The target was a toxin from Actinomycetes, possibly just one domain of it.

Target sequence: MRVYILPRVHKRHPELTDEDVLTAFHSVMVDARRNNETWVCIGLDSRGRNVEIVYKQIGEDVLIYHAMTPPTKKIKTELAKRRY

Starting nanobody (VHH), with both chains numbered sequentially: EVQLVESGGGLVQTGGSLRLSCTASGSISNFLSMGWYRQVPGTQYELVAGIMGGGRLKYEDSVKGRFTISRDNAKNTLYLQMNSLKPEDTGMYYCAGLLRSTMDFSWGQGTQVTVSS

Co-folded model of the target and the binder:
Amino acid sequence: MRVYILPRVHKRHPELTDEDVLTAFHSVMVDARRNNETWVCIGLDSRGRNVEIVYKQIGEDVLIYHAMTPPTKKIKTELAKRRY
Amino acid sequence: EVQLVESGGGLVQTGGSLRLSCTASGSISNFLSMGWYRQVPGTQYELVAGIMGGGRLKYEDSVKGRFTISRDNAKNTLYLQMNSLKPEDTGMYYCAGLLRSTMDFSWGQGTQVTVSS
């Protein structure tokens, strides 16, 4: 599995490095599938920050579109309401 | 605010076992997911084991087959059974949980695990 991070993630959120995003992605404690191949999750980065991540599954690979800290209320609400 | 308190750490020889406990001040059902993290001084935190929303278990590759995460709702406690311990398992172990109400992590204070040769 290869994980790709779109450059816009860092441009929009310069406080997050690739290492921070990958650490959070591998530490995910809650996730939910949106409508298609898109997933939403919250994980912890290497500094203990809560990071929201939106990614697409492409075959066995992952494309991370969006990551930010702290998580937005919208994403928290979406994950809290998902069935498990 | 819900508090998490870890216990069960200590000094153990290589090949030994420890059982870590994490007790919540409120109901453990307040957490959507819970897990154990560890940090060796000077390194990053890493997820050791987790119980995800929906009950799915997640383990770091280096602990698979040796560590078992579980929870006991009646005792309001999350456990980590650690068997076949190795010196590289040495570190501070933290209990963490994702609160349903805030979707923020709550962390314990940590418990030290030291594995001697």
């Amino acid at each position: 599995m290869r994980v790709y991070i779109l450059p816009r993630v860092h441009k929009r959120h310069p406080e997050l490095t690739d290492e921070d995003v990958l650490t959070a992605f591998h530490s995910v404690m809650v996730d939910a599938r949106r409508n298609n191949e898109t997933w939403v999750c919250i994980g912890l980065d290497s500094r203990g920050r809560n990071v929201e991540i939106v990614y697409k599954q492409i075959g066995e690979d992952v494309l991370i579109y969006h990551a930010m800290t702290p998580p937005t209320k919208k994403i928290k609400t979406e994950l809290a309401k998902r069935r498990y | 605010e819900v508090q998490l308190v870890e216990s069960g750490g200590g000094l153990v020889q290589t090949g030994g076992s420890l059982r870590l406990s994490c007790t919540a001040s409120g109901s453990i059902s307040n957490f959507l997911s819970m897990g154990w993290y560890r940090q060796v001084p000077g390194t990053q935190y890493e997820l050791v084991a987790g119980i995800m929303g929906g009950g799915r278990l997640k383990y770091e590759d280096s602990v698979k087959g040796r560590f078992t995460i579980s929870r006991d709702n009646a005792k309001n406690t999350l456990y980590l059974q650690m068997n076949s311990l190795k010196p590289e398992d040495t570190g501070m172990y933290y209990c963490a949980g994702l609160l349903r109400s805030t979707m923020d992590f709550s962390w314990g204070q940590g418990t030290q695990v030291t594995v001697s040769s």

All structures and binding effects here were predicted, and none came from measurements.

The first mutant, Ser33Tyr with Met103Phe, was predicted to lose affinity for the target. The binder's Ser33, in CDR1, had hydrogen-bonded to the backbone of target Met29, while Met103, in CDR3, lay against target Val30, Lys76, Leu79 and Ala80. Either new ring may have been hard to accommodate, but the mutant could not be placed reliably enough to tell.

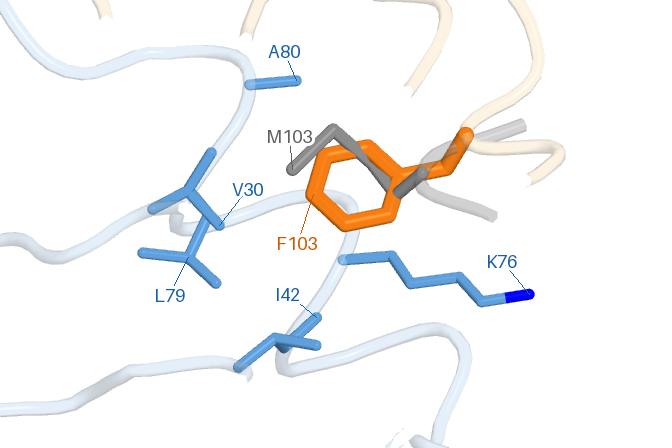
Met103Phe near target Val30, Ile42, Lys76, Leu79 and Ala80, with the old side chain gray, the new one orange and target residues blue. In every panel, a dashed line is a polar contact in that particular model; the text follows the consensus of the predictions, so the two can differ.

With Leu32Phe and Arg100His present, the binder's hold was predicted to loosen. Leu32 in CDR1 had rested on target Val30 and Tyr84, and Arg100 in CDR3 had only grazed target Ala80. No dependable binding arrangement emerged, so the cause stayed unclear.

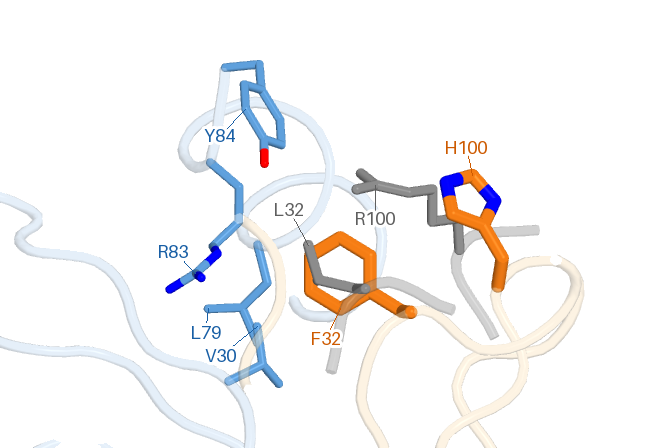
Leu32Phe and Arg100His near target Val30, Leu79, Arg83 and Tyr84.

In the Leu32Phe, Phe105Gln mutant, the modelled hold was about unchanged. Phe32 kept target Val30 and traded Tyr84 for Leu79, Ala80 and Arg82. In CDR3, Gln105 kept target Met29 but gave up Leu44 and Asn50, hydrogen-bonding to the backbone of Gly48 instead. Gains and losses may have cancelled, and the starting sequence remained the best design so far.

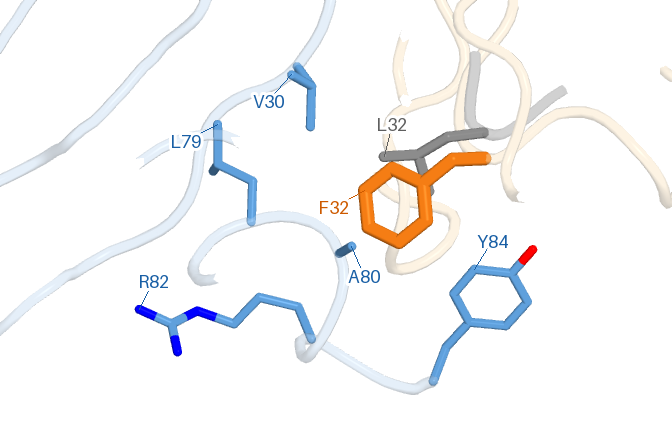
Leu32Phe among target Val30, Leu79, Ala80, Arg82 and Tyr84.

The Leu32Arg, Arg56Tyr, Thr102Ser mutant was predicted to lose affinity, and its placement was uncertain. It put a charge where leucine had met target Val30 and Tyr84, removed the CDR2 salt bridge from Arg56 to target Asp31, and trimmed a CDR3 residue that just brushed target Lys76. The first two looked costlier, though neither was tested alone.

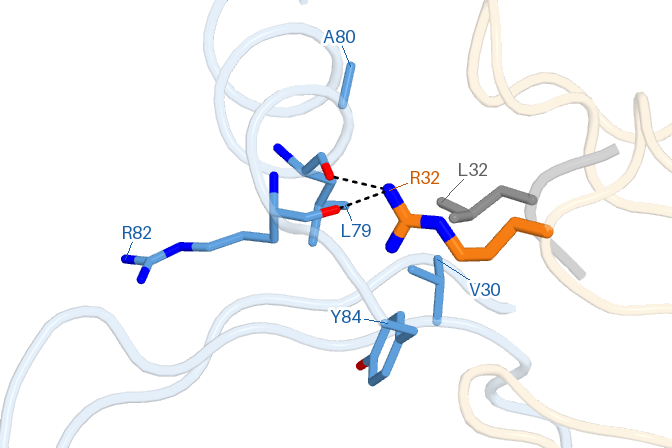
Leu32Arg near target Val30, Leu79, Ala80, Arg82 and Tyr84.

Given Ser33Gly and Gly54Val, the computed hold loosened. Glycine removed the serine side chain that had sat against target Met29, while valine added bulk at a CDR2 position on the fringe of target Tyr84. Both could have altered the loops' shapes, but there was no trustworthy complex to check.

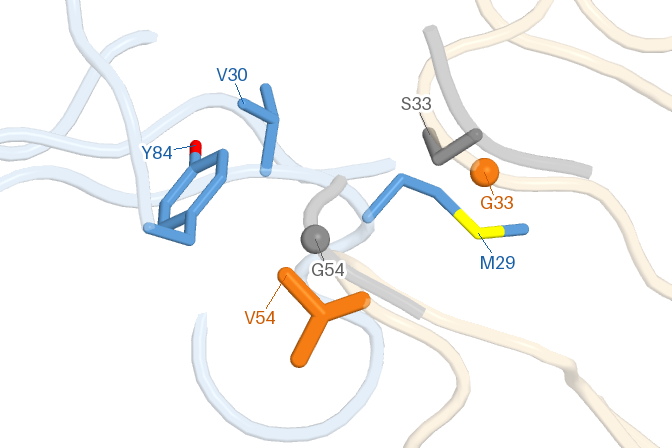
Ser33Gly and Gly54Val near target Met29, Val30 and Tyr84.

In the Gly53Val, Leu98Arg mutant, the predicted hold was stronger. Gly53 in CDR2 had hardly reached the target, whereas Val53 made a backbone-to-backbone hydrogen bond with target Met29 and covered Val30 and Tyr84. In CDR3, Arg98 kept the leucine's contact with target Val30, added Ile42 and hydrogen-bonded to Asn50. Arginine's long hydrocarbon stem and polar tip seemed to suit that mixed surface. Although the binder's Phe105 lost target Met29 and Asn50, this became the best design so far, with both edits carried forward.

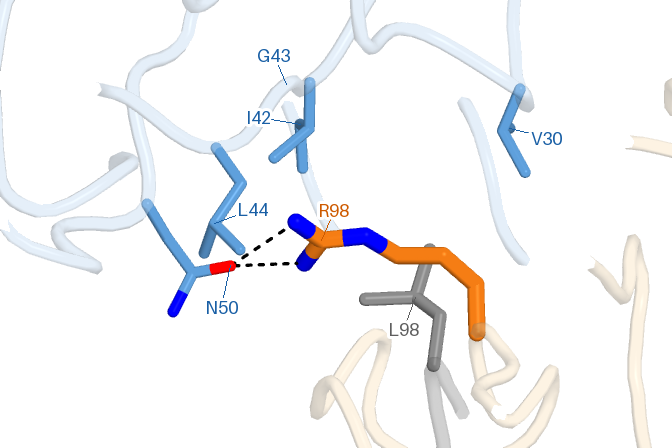
Leu98Arg among target Val30, Ile42, Gly43, Leu44 and Asn50.

The Met52Ser, Val53Tyr, Phe105Tyr mutant was expected to bind more weakly than that design. In CDR2, the shorter Ser52 kept target Met29 but lost Val28. Tyr53 kept target Tyr84 but lost Val30 and the backbone bond to Met29. Tyr105 lay on target Leu44 just as phenylalanine had. The binder's Tyr37, Leu47 and Arg98 also shed contacts, so thinner coverage of target Met29 and Val30 was a plausible cause.

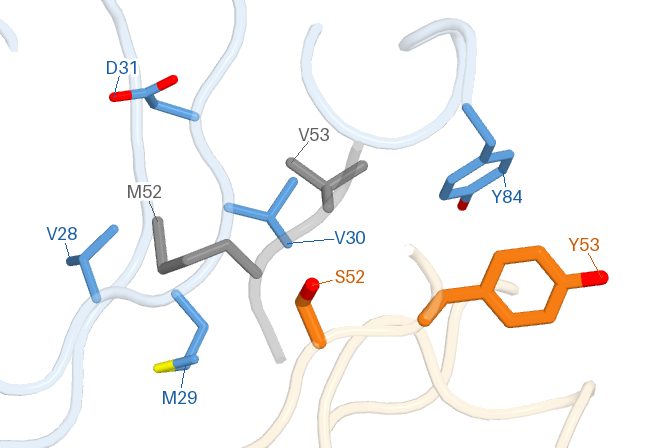
Met52Ser and Val53Tyr beside target Val28, Met29, Val30, Asp31 and Tyr84.

With Arg56His and Phe105Tyr in place, the hold was predicted to loosen greatly, and no credible complex formed in the model. Histidine, shorter and mostly neutral, was a poor substitute in Arg56's salt bridge to target Asp31. The hydroxyl added beside hydrophobic target Leu44 could have contributed too.

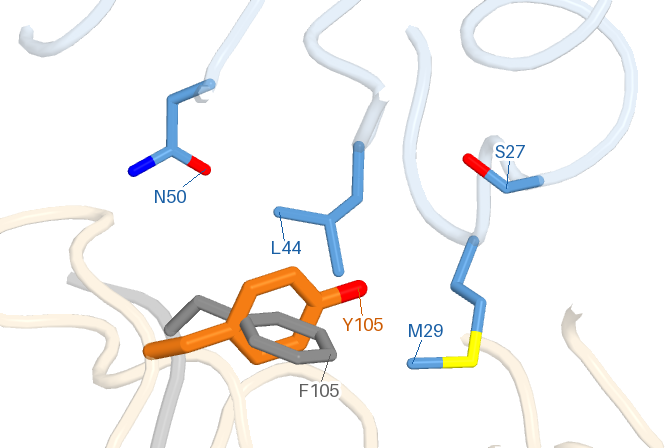
Phe105Tyr near target Ser27, Met29, Leu44 and Asn50.

In the Met52Ser, Val53Tyr, Met103Tyr mutant, the modelled hold was stronger. Ser52 again touched target Met29, but this time Tyr53 covered both Val30 and Tyr84. Tyr103 kept the methionine's contacts with target Lys76 and Leu79 and exchanged Val30 and Ala80 for Ile42, its ring apparently fitting between these helix and strand residues. Framework Tyr45 also gained target Ser46. The same CDR2 pair had fared worse alongside Phe105Tyr, so the choice of CDR3 edit mattered. All three edits entered the best design so far.

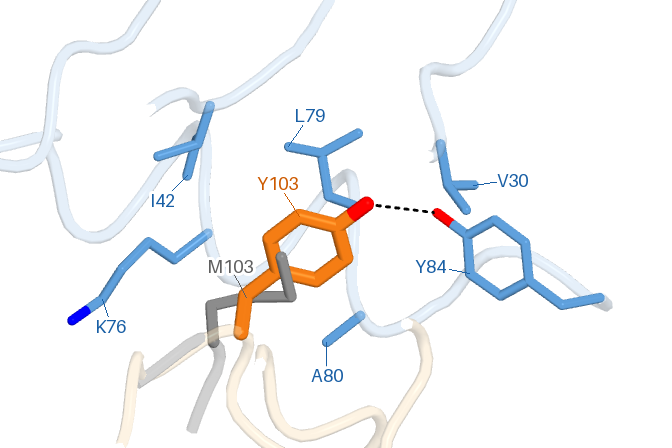
Met103Tyr among target Val30, Ile42, Lys76, Leu79, Ala80 and Tyr84.

The Leu57Thr, Arg98Leu mutant was predicted to lose a great deal of affinity. Position 57 in CDR2 only skimmed target Met29 with either side chain. Leu98, however, made no lasting contact, giving up target Ile42 and the hydrogen bond to Asn50. The binder's Tyr53 also lost target Val30, and Tyr103 lost Ile42. This suggested that arginine's reach mattered, although the accompanying edit prevented proof.

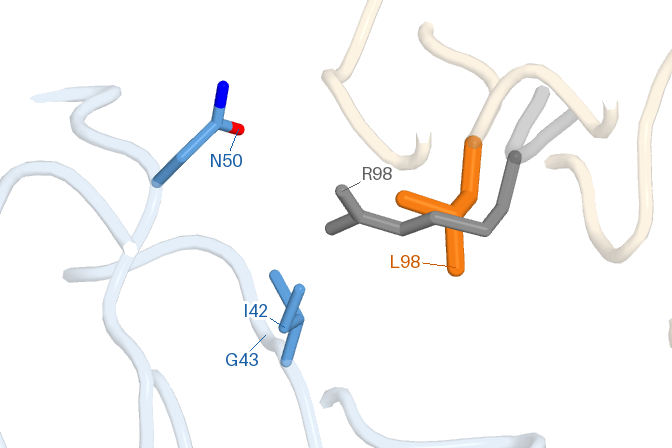
Arg98Leu near target Ile42, Gly43 and Asn50.

Once Gly50Ala and Phe105Tyr were present, the computed hold loosened sharply. Gly50 in CDR2 had been at the edge of target Met29, and Phe105 had lain on target Leu44. These were small additions, a methyl and a hydroxyl, and with the binder's position unresolved the contacts could not explain the drop.

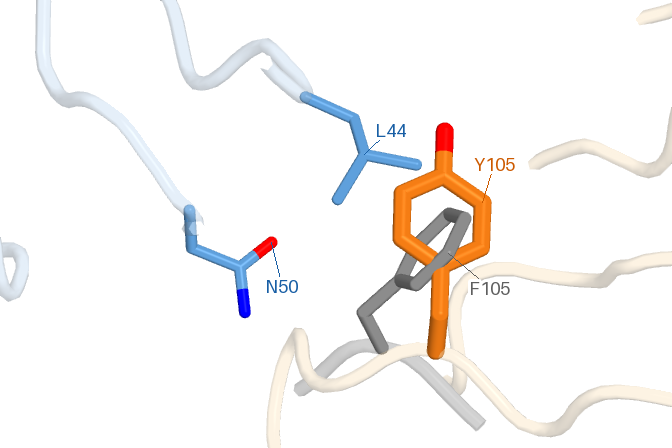
Phe105Tyr near target Leu44 and Asn50.

In the Ile51Val, Asp104Gly mutant, the predicted hold was far weaker, with no reliable placement. Ile51 in CDR2 had scarcely met target Met29, but Asp104 in CDR3 had formed a salt bridge with target Lys76. Losing that charge pair and making the loop more flexible seemed the likelier explanation.

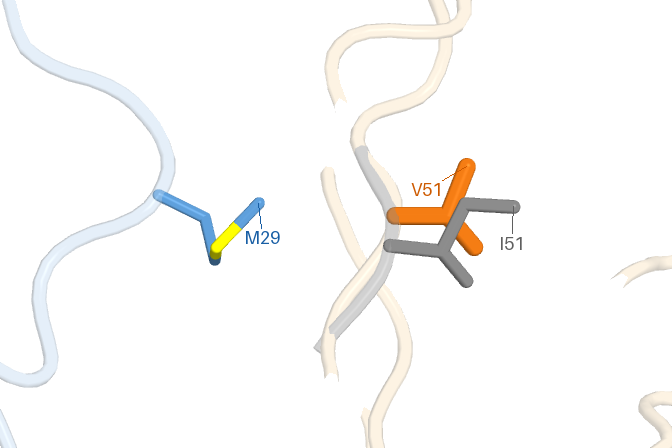
Ile51Val near target Met29.

The Leu32Ile, Tyr103Leu, Phe105Tyr mutant was expected to lose much of its affinity. It changed the branching of the side chain next to target Tyr84, removed the ring spanning target Ile42, Lys76 and Leu79, and again put a hydroxyl near Leu44. Leucine may have been too short at 103, but the modelled complex was too uncertain to assign blame.

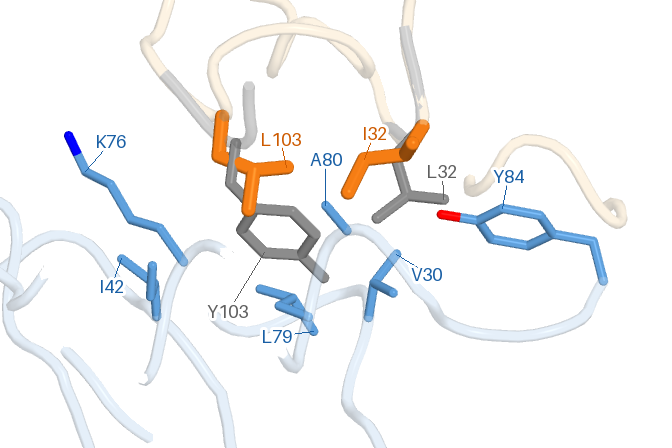
Tyr103Leu and Leu32Ile near target Val30, Ile42, Lys76, Leu79, Ala80 and Tyr84.

With Tyr53Ile and Thr102Tyr, the hold was predicted to loosen markedly. Ile53 kept target Tyr84 but lost Val30, and Tyr102, for all its bulk, still only brushed target Lys76. The binder shifted, and its Tyr45 left target Ser46. Since valine had also reached Val30 from position 53, a missing ring was probably not the whole story.

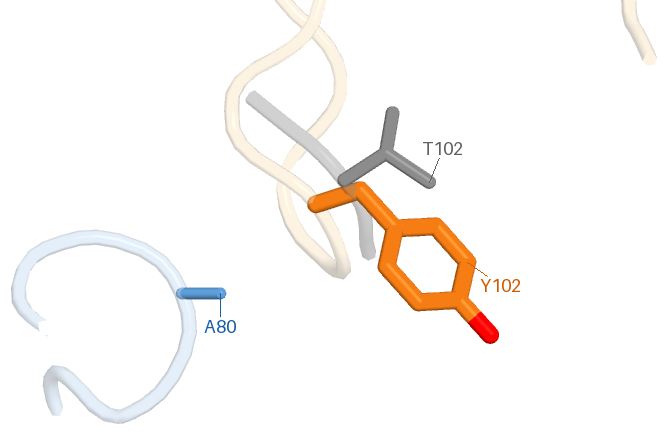
Thr102Tyr near target Ala80.

In the Gly50Ala, Gly54Asn mutant, the computed hold was stronger. Alanine's methyl turned a glancing approach to target Met29 into real packing, plausibly filling a small gap. Position 54 had no steady target contact before or after, so any contribution from asparagine was presumably indirect. Both edits joined the best design so far. The result also cast suspicion on Phe105Tyr in the earlier Gly50Ala mutant.

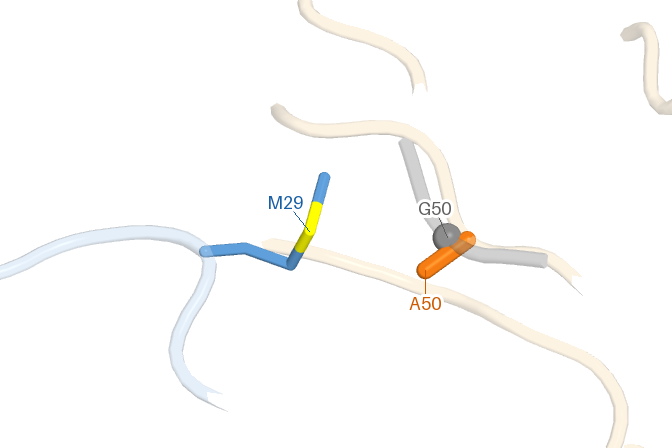
Gly50Ala beside target Met29.

The Ser33Asn, Tyr103Arg mutant was predicted to lose affinity heavily. Asn33 touched target Met29 as serine had. Tyr103 had by now been hydrogen-bonding to the backbone of target Val30 as well as lying against Ile42, Lys76 and Leu79, and Arg103 kept none of this. A positive charge probably sat badly in a largely hydrophobic site beside a lysine. The binder also moved, weakening the contacts of its Lys58 and Arg98.

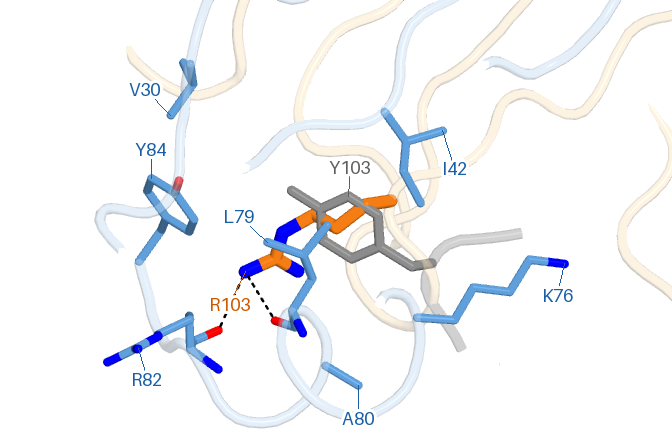
Tyr103Arg near target Val30, Ile42, Lys76, Leu79, Ala80, Arg82 and Tyr84.

Given Tyr53Ser and Phe105Tyr, the modelled hold loosened greatly. Ser53 lost both target Val30 and Tyr84, apparently being too small and polar to cover them, while Tyr105 merely kept Leu44. The binder's Arg56 and Tyr103 also lost their hydrogen bonds to the backbone of target Met29 and Val30, though Tyr103 found another at Leu79.

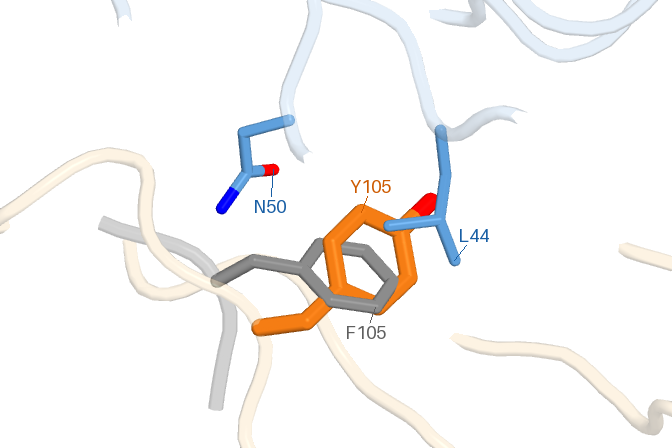
Phe105Tyr beside target Leu44 and Asn50.

The best design overall was the one that added Gly50Ala and Gly54Asn. It differed from the start by Gly50Ala, Met52Ser, Gly53Tyr, Gly54Asn, Leu98Arg and Met103Tyr, and was predicted to bind far better, with a confidently modelled interface.

Final sequence: EVQLVESGGGLVQTGGSLRLSCTASGSISNFLSMGWYRQVPGTQYELVAAISYNGRLKYEDSVKGRFTISRDNAKNTLYLQMNSLKPEDTGMYYCAGRLRSTYDFSWGQGTQVTVSS

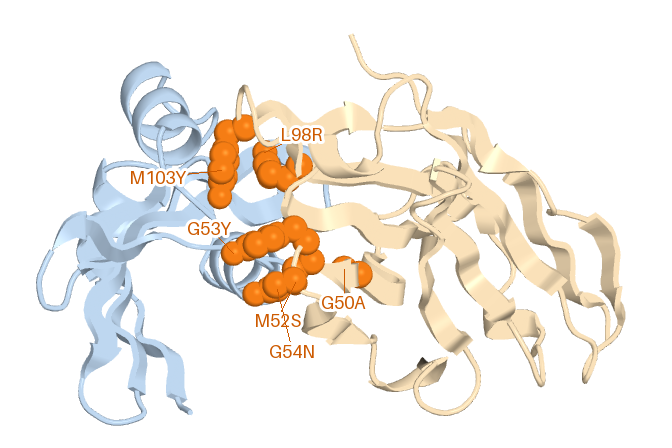
The whole final complex, with the target pale blue, the binder pale orange and the side chains that differ from the start as orange spheres.

For this target, the predictions favored close coverage of the loop bearing Met29 and Val30. Small side chains at binder positions 33, 50 and 52 fitted around target Met29, while the binder's Arg56 and Lys58 hydrogen-bonded to the nearby target backbone. Position 53 did best with a side chain reaching both target Val30 and Tyr84, as valine and tyrosine could, with the binder's Leu32 also on Tyr84.

In CDR3, they favored a long, polar-tipped arginine at 98 for target Ile42 and Asn50, tyrosine at 103 for Ile42, Lys76, Leu79 and the Val30 backbone, and aspartate at 104 opposite Lys76. The binder's Phe105 and framework Tyr37 and Trp107 supplied aromatic cover for target Leu44, while framework Gln44 and Tyr45 hydrogen-bonded to target Ser46.

The predictions argued against shortening position 53 to serine, replacing Arg56, Arg98 or Asp104, and putting leucine or arginine at 103. Every mutant with an edit at Ser33 or with Phe105Tyr also had weaker predicted binding. Because edits always came in combination, these preferences remained inferences about the individual positions.